# Side-chain preferences of a minibinder against a GIY-YIG domain protein

A surface that mixes charged, polar and greasy groups poses a difficult chemical problem: a binder must cover the nonpolar patches while compensating each polar group it strips of water. The site considered here, on a GIY-YIG domain-containing protein from Lactobacillaceae, is such a surface, with helices rich in lysine, arginine and histidine beside strands bearing aromatic rings.

Target sequence: MSDHYFFYVLLCADHTLYGGFTNDVAHRFHQHEIGKGAKYTRVKSRHPLKLIYSQAFDTKSAALKAEHAFKHQPRSQKIVFLAQHGVVVE

Starting minibinder, 94 residues: DNNDFKGLSVLFENIVGLEIRAYDKGKLIREQTVKRKLSLAEIRSLIIDNIDKSPDGNDYELVAYLTYEDGDGWEISYRSSKSKVKKFFEEILQ

Every structure here is modelled, and every verdict on binding is a prediction from those models, not a measurement. Each mutant is made from, and compared with, the best design so far, called the parent.

## 1. Positions 4 and 77

The first mutant changes D to H at position 4, a loop site against target S61, and S to M at position 77. Binder S77, in the fourth strand, hydrogen-bonds to target T22 and the F21 backbone.

Predicted binding is about the same, and the parent stays. The histidine still meets S61, while the methionine keeps the backbone pairing and lies against target T22, D24 and R28. Its packing may offset the lost serine bonds.

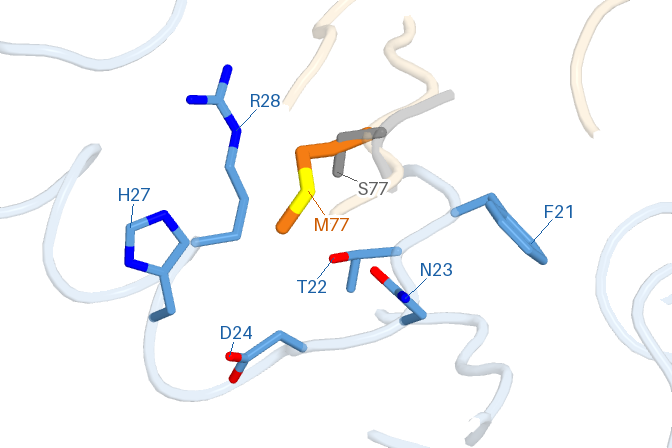
S to M at position 77, with the old side chain gray, the new one orange, and target residues including F21, T22, D24 and R28 blue. These views use one predicted model apiece and draw its polar contacts as dashes; the text counts only contacts that most of the models share.

## 2. Positions 77 and 79

Here S to E at position 77, beside target F21 and T22, accompanies R to S at position 79. The arginine rests on target H27 and hydrogen-bonds to it, while its backbone bonds to target N23.

Predicted affinity decreases. The glutamate forms a salt bridge with target R28, but the new serine scarcely reaches N23 or H27, and binder positions 75 and 77 both lose their backbone bonds to target F21. These losses probably outweigh the new charge pair, though neither mutation can be blamed alone.

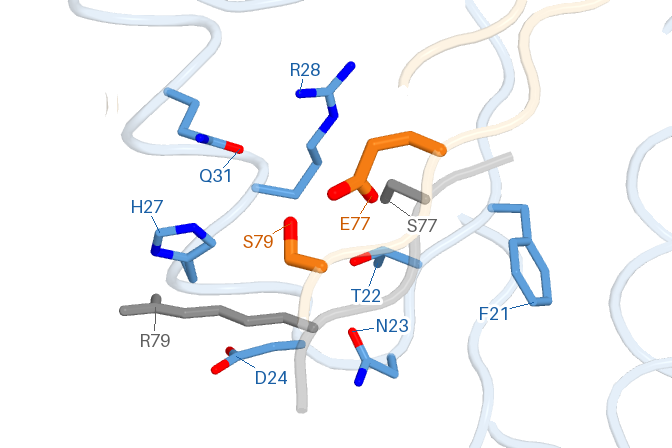
S to E at position 77 and R to S at position 79, with target F21, N23, H27 and R28.

## 3. Positions 75 and 78

Two fourth-strand residues change: E to W at position 75 and Y to N at position 78. Binder E75 hydrogen-bonds to target Y8 and Y18, pairs with the charge of R28, and bonds through its backbone to F21 and E67. Binder Y78 touches target D3, Y5 and N23.

Predicted binding is far weaker. The binder cannot be placed reliably, so its new contacts are unknown. A bulky indole plausibly fits the glutamate's polar surroundings poorly, but losing the tyrosine may also contribute.

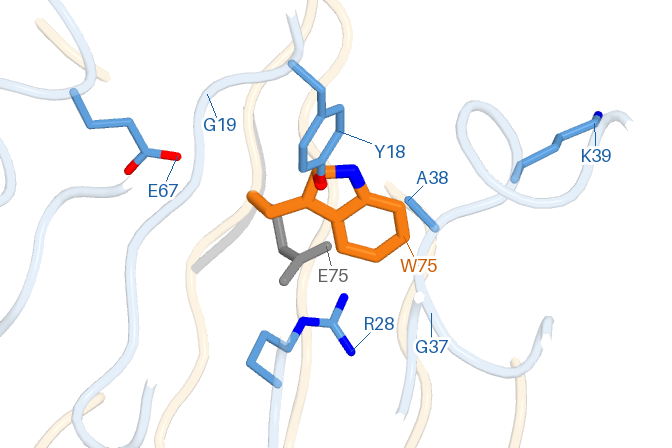
E to W at position 75, with target Y18, R28, A38 and E67.

## 4. Positions 1 and 75

This mutant combines D to E at position 1, which only grazes target T59, with E to S at position 75, the partner of target Y8, Y18 and R28.

The result is weaker predicted binding. The serine keeps bonds to Y8 and the target F21 backbone but loses Y18, R28 and E67. Since binder E1 makes no lasting contact, the shortened side chain at 75 is the likelier cause.

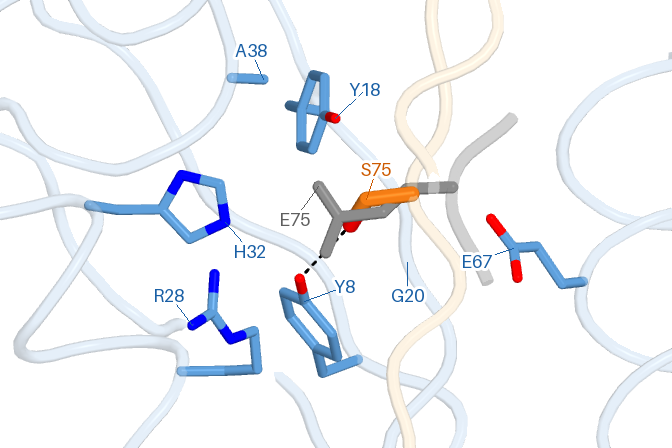
E to S at position 75, with target Y8, Y18, R28 and E67.

## 5. Position 77

Changing S to T at position 77 adds a methyl group to the residue that bonds to target F21 and T22.

Predicted affinity is essentially unchanged. Threonine preserves the backbone pairing and engages target R28 in place of T22, while binder E61 loses its salt bridge to R28 and binder R79 gains one to target D24. The exchanges appear to balance.

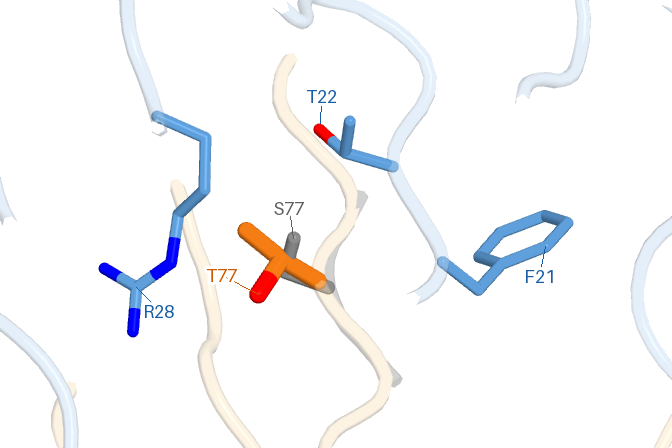
S to T at position 77, with target F21, T22 and R28.

## 6. Position 76

The mutation I to V at position 76 trims a fourth-strand side chain lying against target F21 and L64.

Little changes in predicted binding. Valine reaches both residues, suggesting that this hydrophobic patch does not need isoleucine's extra carbon.

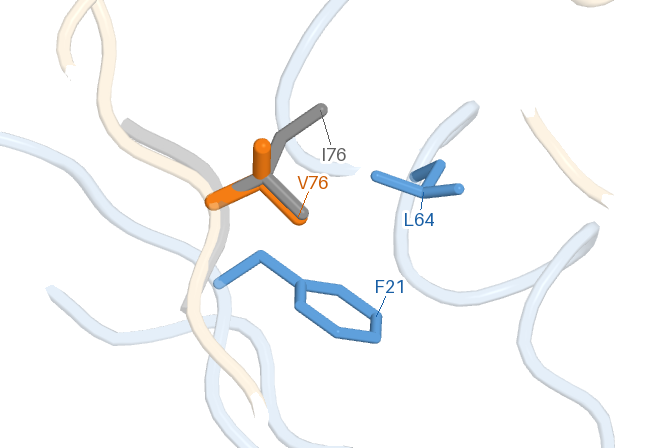
I to V at position 76, with target F21 and L64.

## 7. Position 75

A single mutation, E to R at position 75, reverses the charge facing target Y8, Y18 and R28.

Predicted affinity decreases sharply, and no dependable bound arrangement emerges. A longer, positive side chain would probably repel R28 and could not accept hydrogen bonds from the tyrosines.

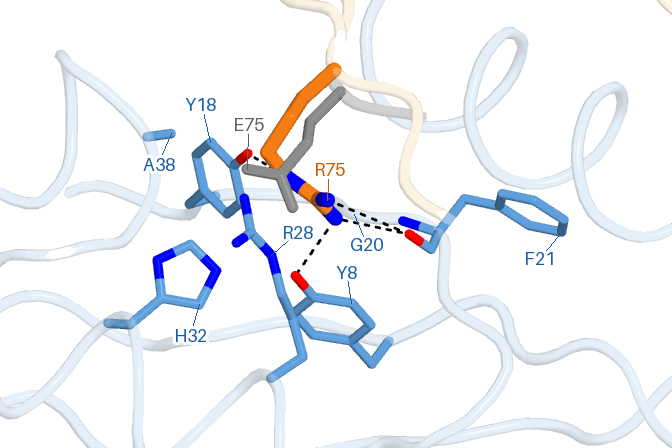
E to R at position 75, with target Y8, Y18, F21 and R28.

## 8. Positions 75 and 88

Here E to Q at position 75 neutralizes the partner of target R28. With it comes F to Y at position 88, a third-helix residue resting on target F21 and K60.

Much weaker binding is predicted, and the complex is too uncertain to assign contacts. Glutamine is close to glutamate in shape, so the result hints that charge matters, although the added hydroxyl at 88 could share the responsibility.

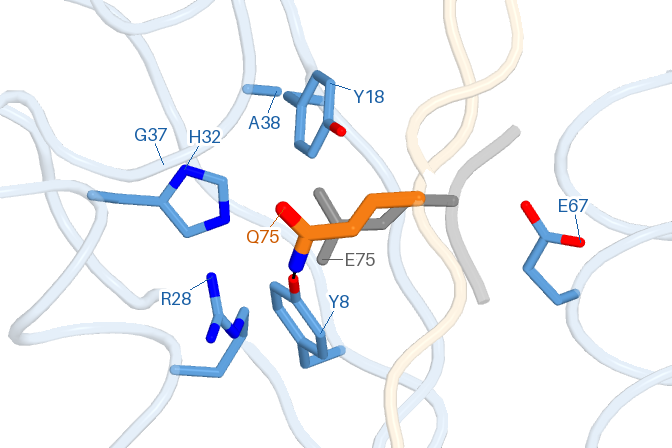
E to Q at position 75, with target Y8, Y18, R28 and H32.

## 9. Position 77

The change of S to M at position 77 now appears alone, removing the hydroxyl that bonds to target F21 and T22.

Predicted binding stays level with the parent's. Methionine retains the backbone pairing and leans on target T22 and R28, while binder E61 trades its R28 salt bridge for a hydrogen bond to target Q31. The hydroxyl seems replaceable.

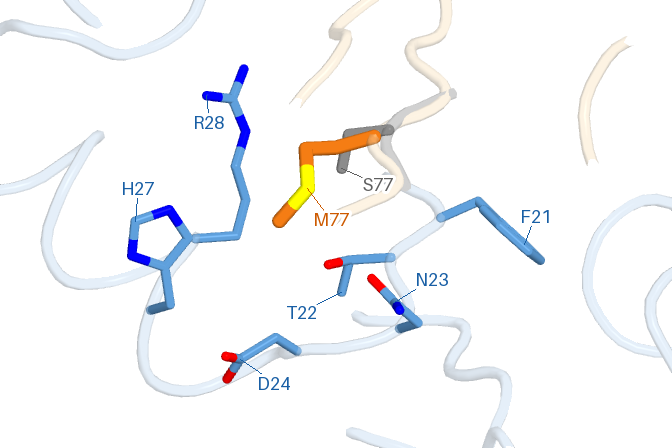
S to M at position 77, with target F21, T22 and R28.

## 10. Position 91

In the third helix, E to T at position 91 replaces a residue that lies along target K60 and forms a salt bridge with it.

Predicted affinity holds steady, although threonine has no persistent contact with the target. The salt bridge may contribute little, as is common where water competes for both charges.

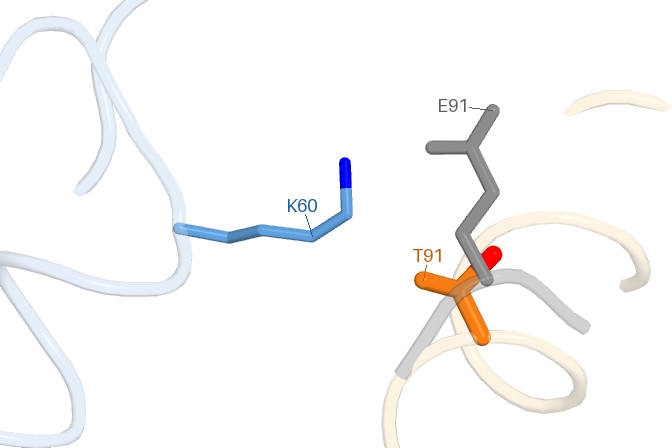
E to T at position 91, with target K60.

## 11. Position 74

This mutant changes W to M at position 74, where the fourth-strand tryptophan covers L64, E67, H68 and K71 on a target helix.

Predicted binding is stronger, and the mutant becomes the parent. Methionine keeps all these contacts except K71, and binder R79 gains a salt bridge with target D24. A flexible nonpolar chain may settle against the helix more easily than a rigid indole.

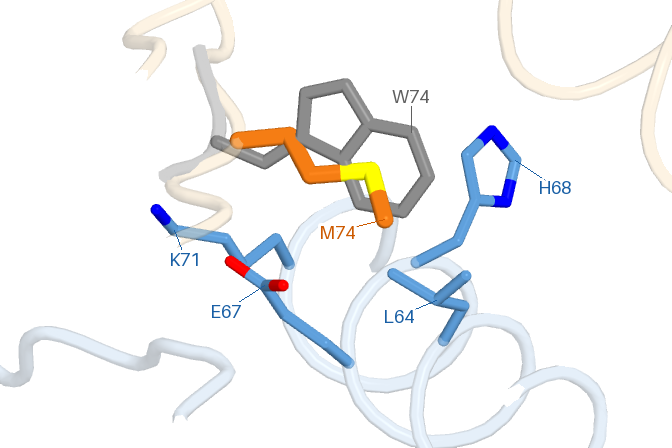
W to M at position 74, with target L64, E67, H68 and K71.

## 12. Positions 2 and 75

The mutations are N to Q at position 2, a loop residue without a stable target partner, and E to R at position 75. In this parent the glutamate bonds to target H32 as well as Y8, Y18 and R28.

A large decrease in predicted affinity follows. Binder Q2 remains unengaged, the arginine keeps only the backbone bond to target F21, and binder E19 loses its salt bridge to target R42. As in mutant 7, charge reversal is the likely cause.

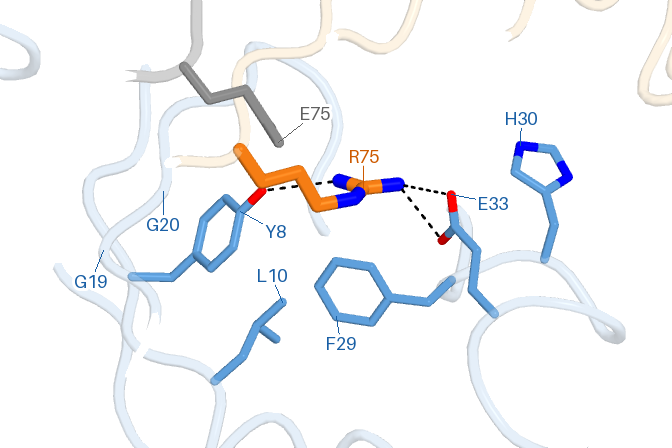
E to R at position 75, with target Y8, G19, G20 and F29.

## 13. Position 75

With E to M at position 75, an uncharged chain of similar length replaces the carboxylate held among target Y8, Y18, R28 and H32.

Predicted binding is much weaker. Methionine fits against Y18, R28 and H32 and preserves the backbone bonds, but makes none of the side-chain polar bonds. Filling the space is apparently insufficient.

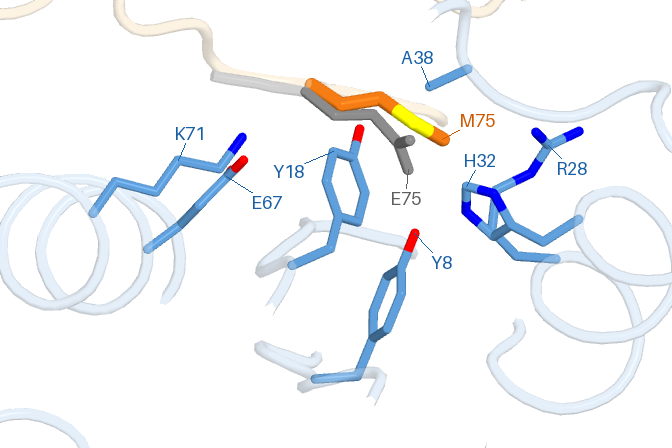
E to M at position 75, with target Y8, Y18, R28 and H32.

## 14. Position 73

The mutation G to D at position 73 adds a side chain where the fourth strand's backbone hydrogen-bonds to target K71.

Predicted affinity increases, and the aspartate joins binder M74 in the parent. A salt bridge to K71 replaces the backbone bond, so the gain probably comes from matching the lysine's charge.

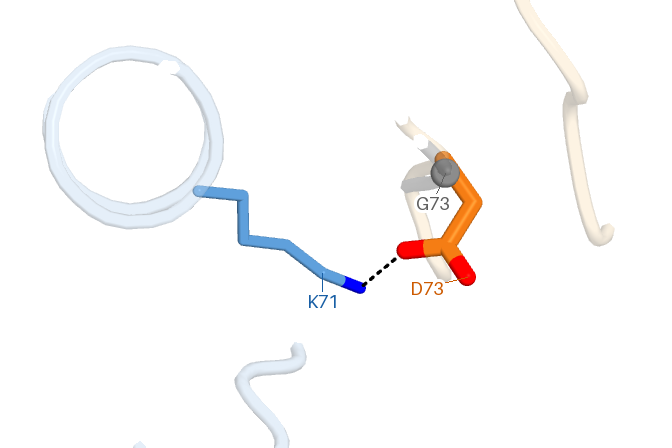
G to D at position 73, with target K71.

## 15. Position 65

In the third strand, Y to E at position 65 replaces a tyrosine that rests on target A38 and hydrogen-bonds to its backbone and to target R28.

There is no appreciable shift in predicted binding, and the parent is retained. Glutamate still touches A38, bonds to the target K39 backbone and forms a salt bridge with target R42. One set of polar contacts seems to substitute for another.

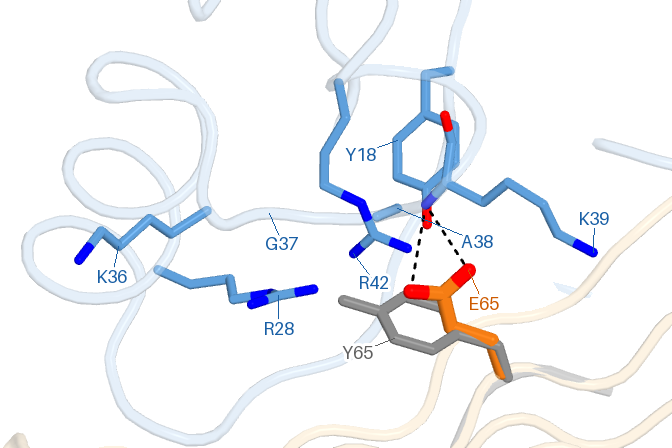
Y to E at position 65, with target R28, A38, K39 and R42.

## 16. Position 74

Next comes M to P at position 74, where the parent's methionine lies against target E67 and H68.

Predicted affinity decreases greatly. Proline touches only target K71, and neighbouring binder E75 loses its hydrogen bond to target Y18. With its constrained ring and no amide hydrogen, proline probably distorts the strand as well as giving up packing.

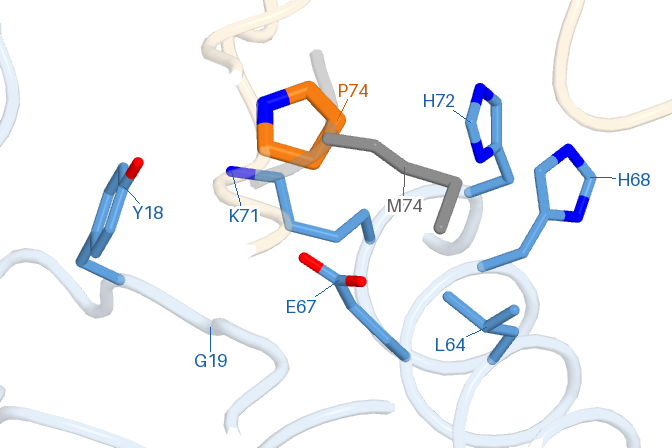
M to P at position 74, with target Y18, E67, H68 and K71.

## 17. Position 79

Changing R to K at position 79 conserves the charge of a residue that contacts target N23, D24 and H27.

Predicted binding is comparable to that of the parent, which stays. Lysine keeps the backbone bond to N23 and the packing against H27, but loses the D24 salt bridge and the H27 hydrogen bond. Those polar links therefore appear dispensable.

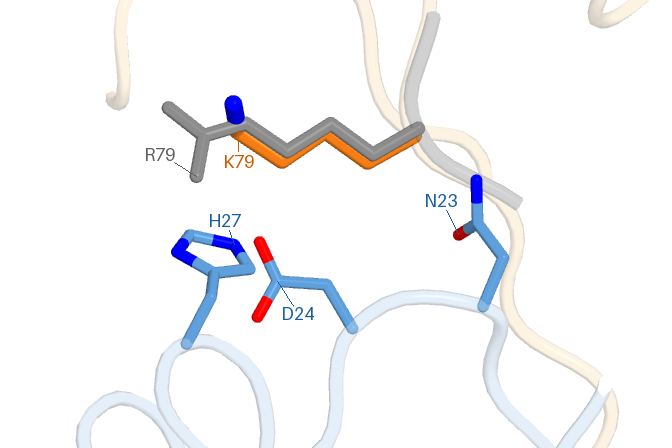
R to K at position 79, with target N23, D24 and H27.

## 18. Positions 23 and 77

This mutant pairs Y to F at position 23 with S to Y at position 77. The first-strand tyrosine hydrogen-bonds to the target K36 backbone, and the serine to target F21 and T22.

Stronger binding is predicted, and both mutations are kept. Binder F23 lies against K36, which also bonds to the backbone of binder G26. Binder Y77 retains its backbone pairing, covers target T22 and R28, and hydrogen-bonds to H27, although binder E75 loses its own backbone bond to target F21. Combining packing with a far-reaching hydroxyl may explain the gain, but neither mutation is tested alone.

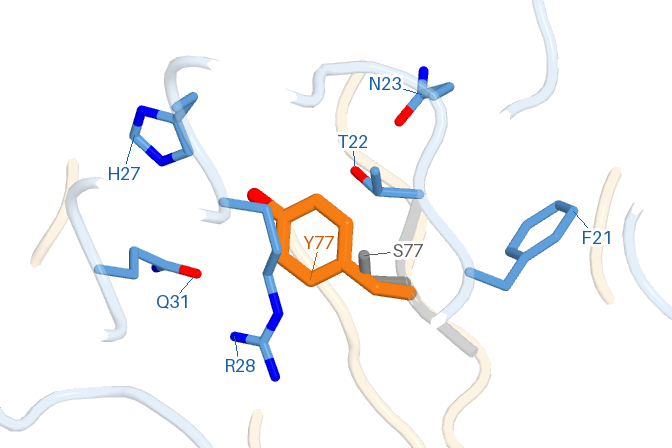
S to Y at position 77, with target F21, T22, H27 and R28.

## What the target asks of a binder

Mutant 18 is the best design overall, with far stronger predicted binding than the start. It differs by F23, D73, M74 and Y77.

Final sequence: DNNDFKGLSVLFENIVGLEIRAFDKGKLIREQTVKRKLSLAEIRSLIIDNIDKSPDGNDYELVAYLTYEDGDDMEIYYRSSKSKVKKFFEEILQ

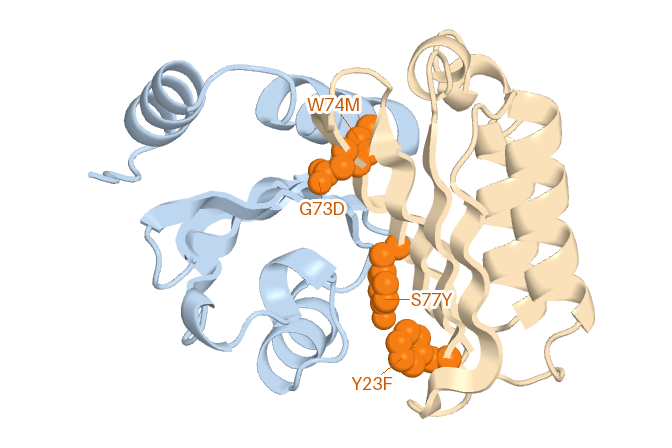
The final complex, with the target pale blue, the binder pale orange, and side chains that differ from the start as orange spheres.

The predictions favor an interface built on the binder's fourth strand, paired through its backbone with target F21. Its most demanding position is 75, where glutamate satisfies target Y8, Y18 and R28 together. Every mutant lacking it has weaker predicted binding, including those with arginine or methionine as the only change.

Around this glutamate, the models favor aspartate at 73 facing target K71, methionine at 74 against the target helix, and isoleucine or valine at 76 over target F21 and L64. Position 77 accepts serine, threonine or methionine, and the best design has tyrosine there together with phenylalanine at 23. Arginine and lysine serve about equally at 79. Binder Y78 and F88 supply aromatic packing, though their separate contributions are untested, while positions 65 and 91 tolerate the changes tried.

The predictions argue against replacing the glutamate at 75, putting proline at 74, or combining glutamate at 77 with serine at 79. Nor do they reward every salt bridge to this basic surface: the value of an acidic side chain appears to depend on where it sits and which contacts it displaces.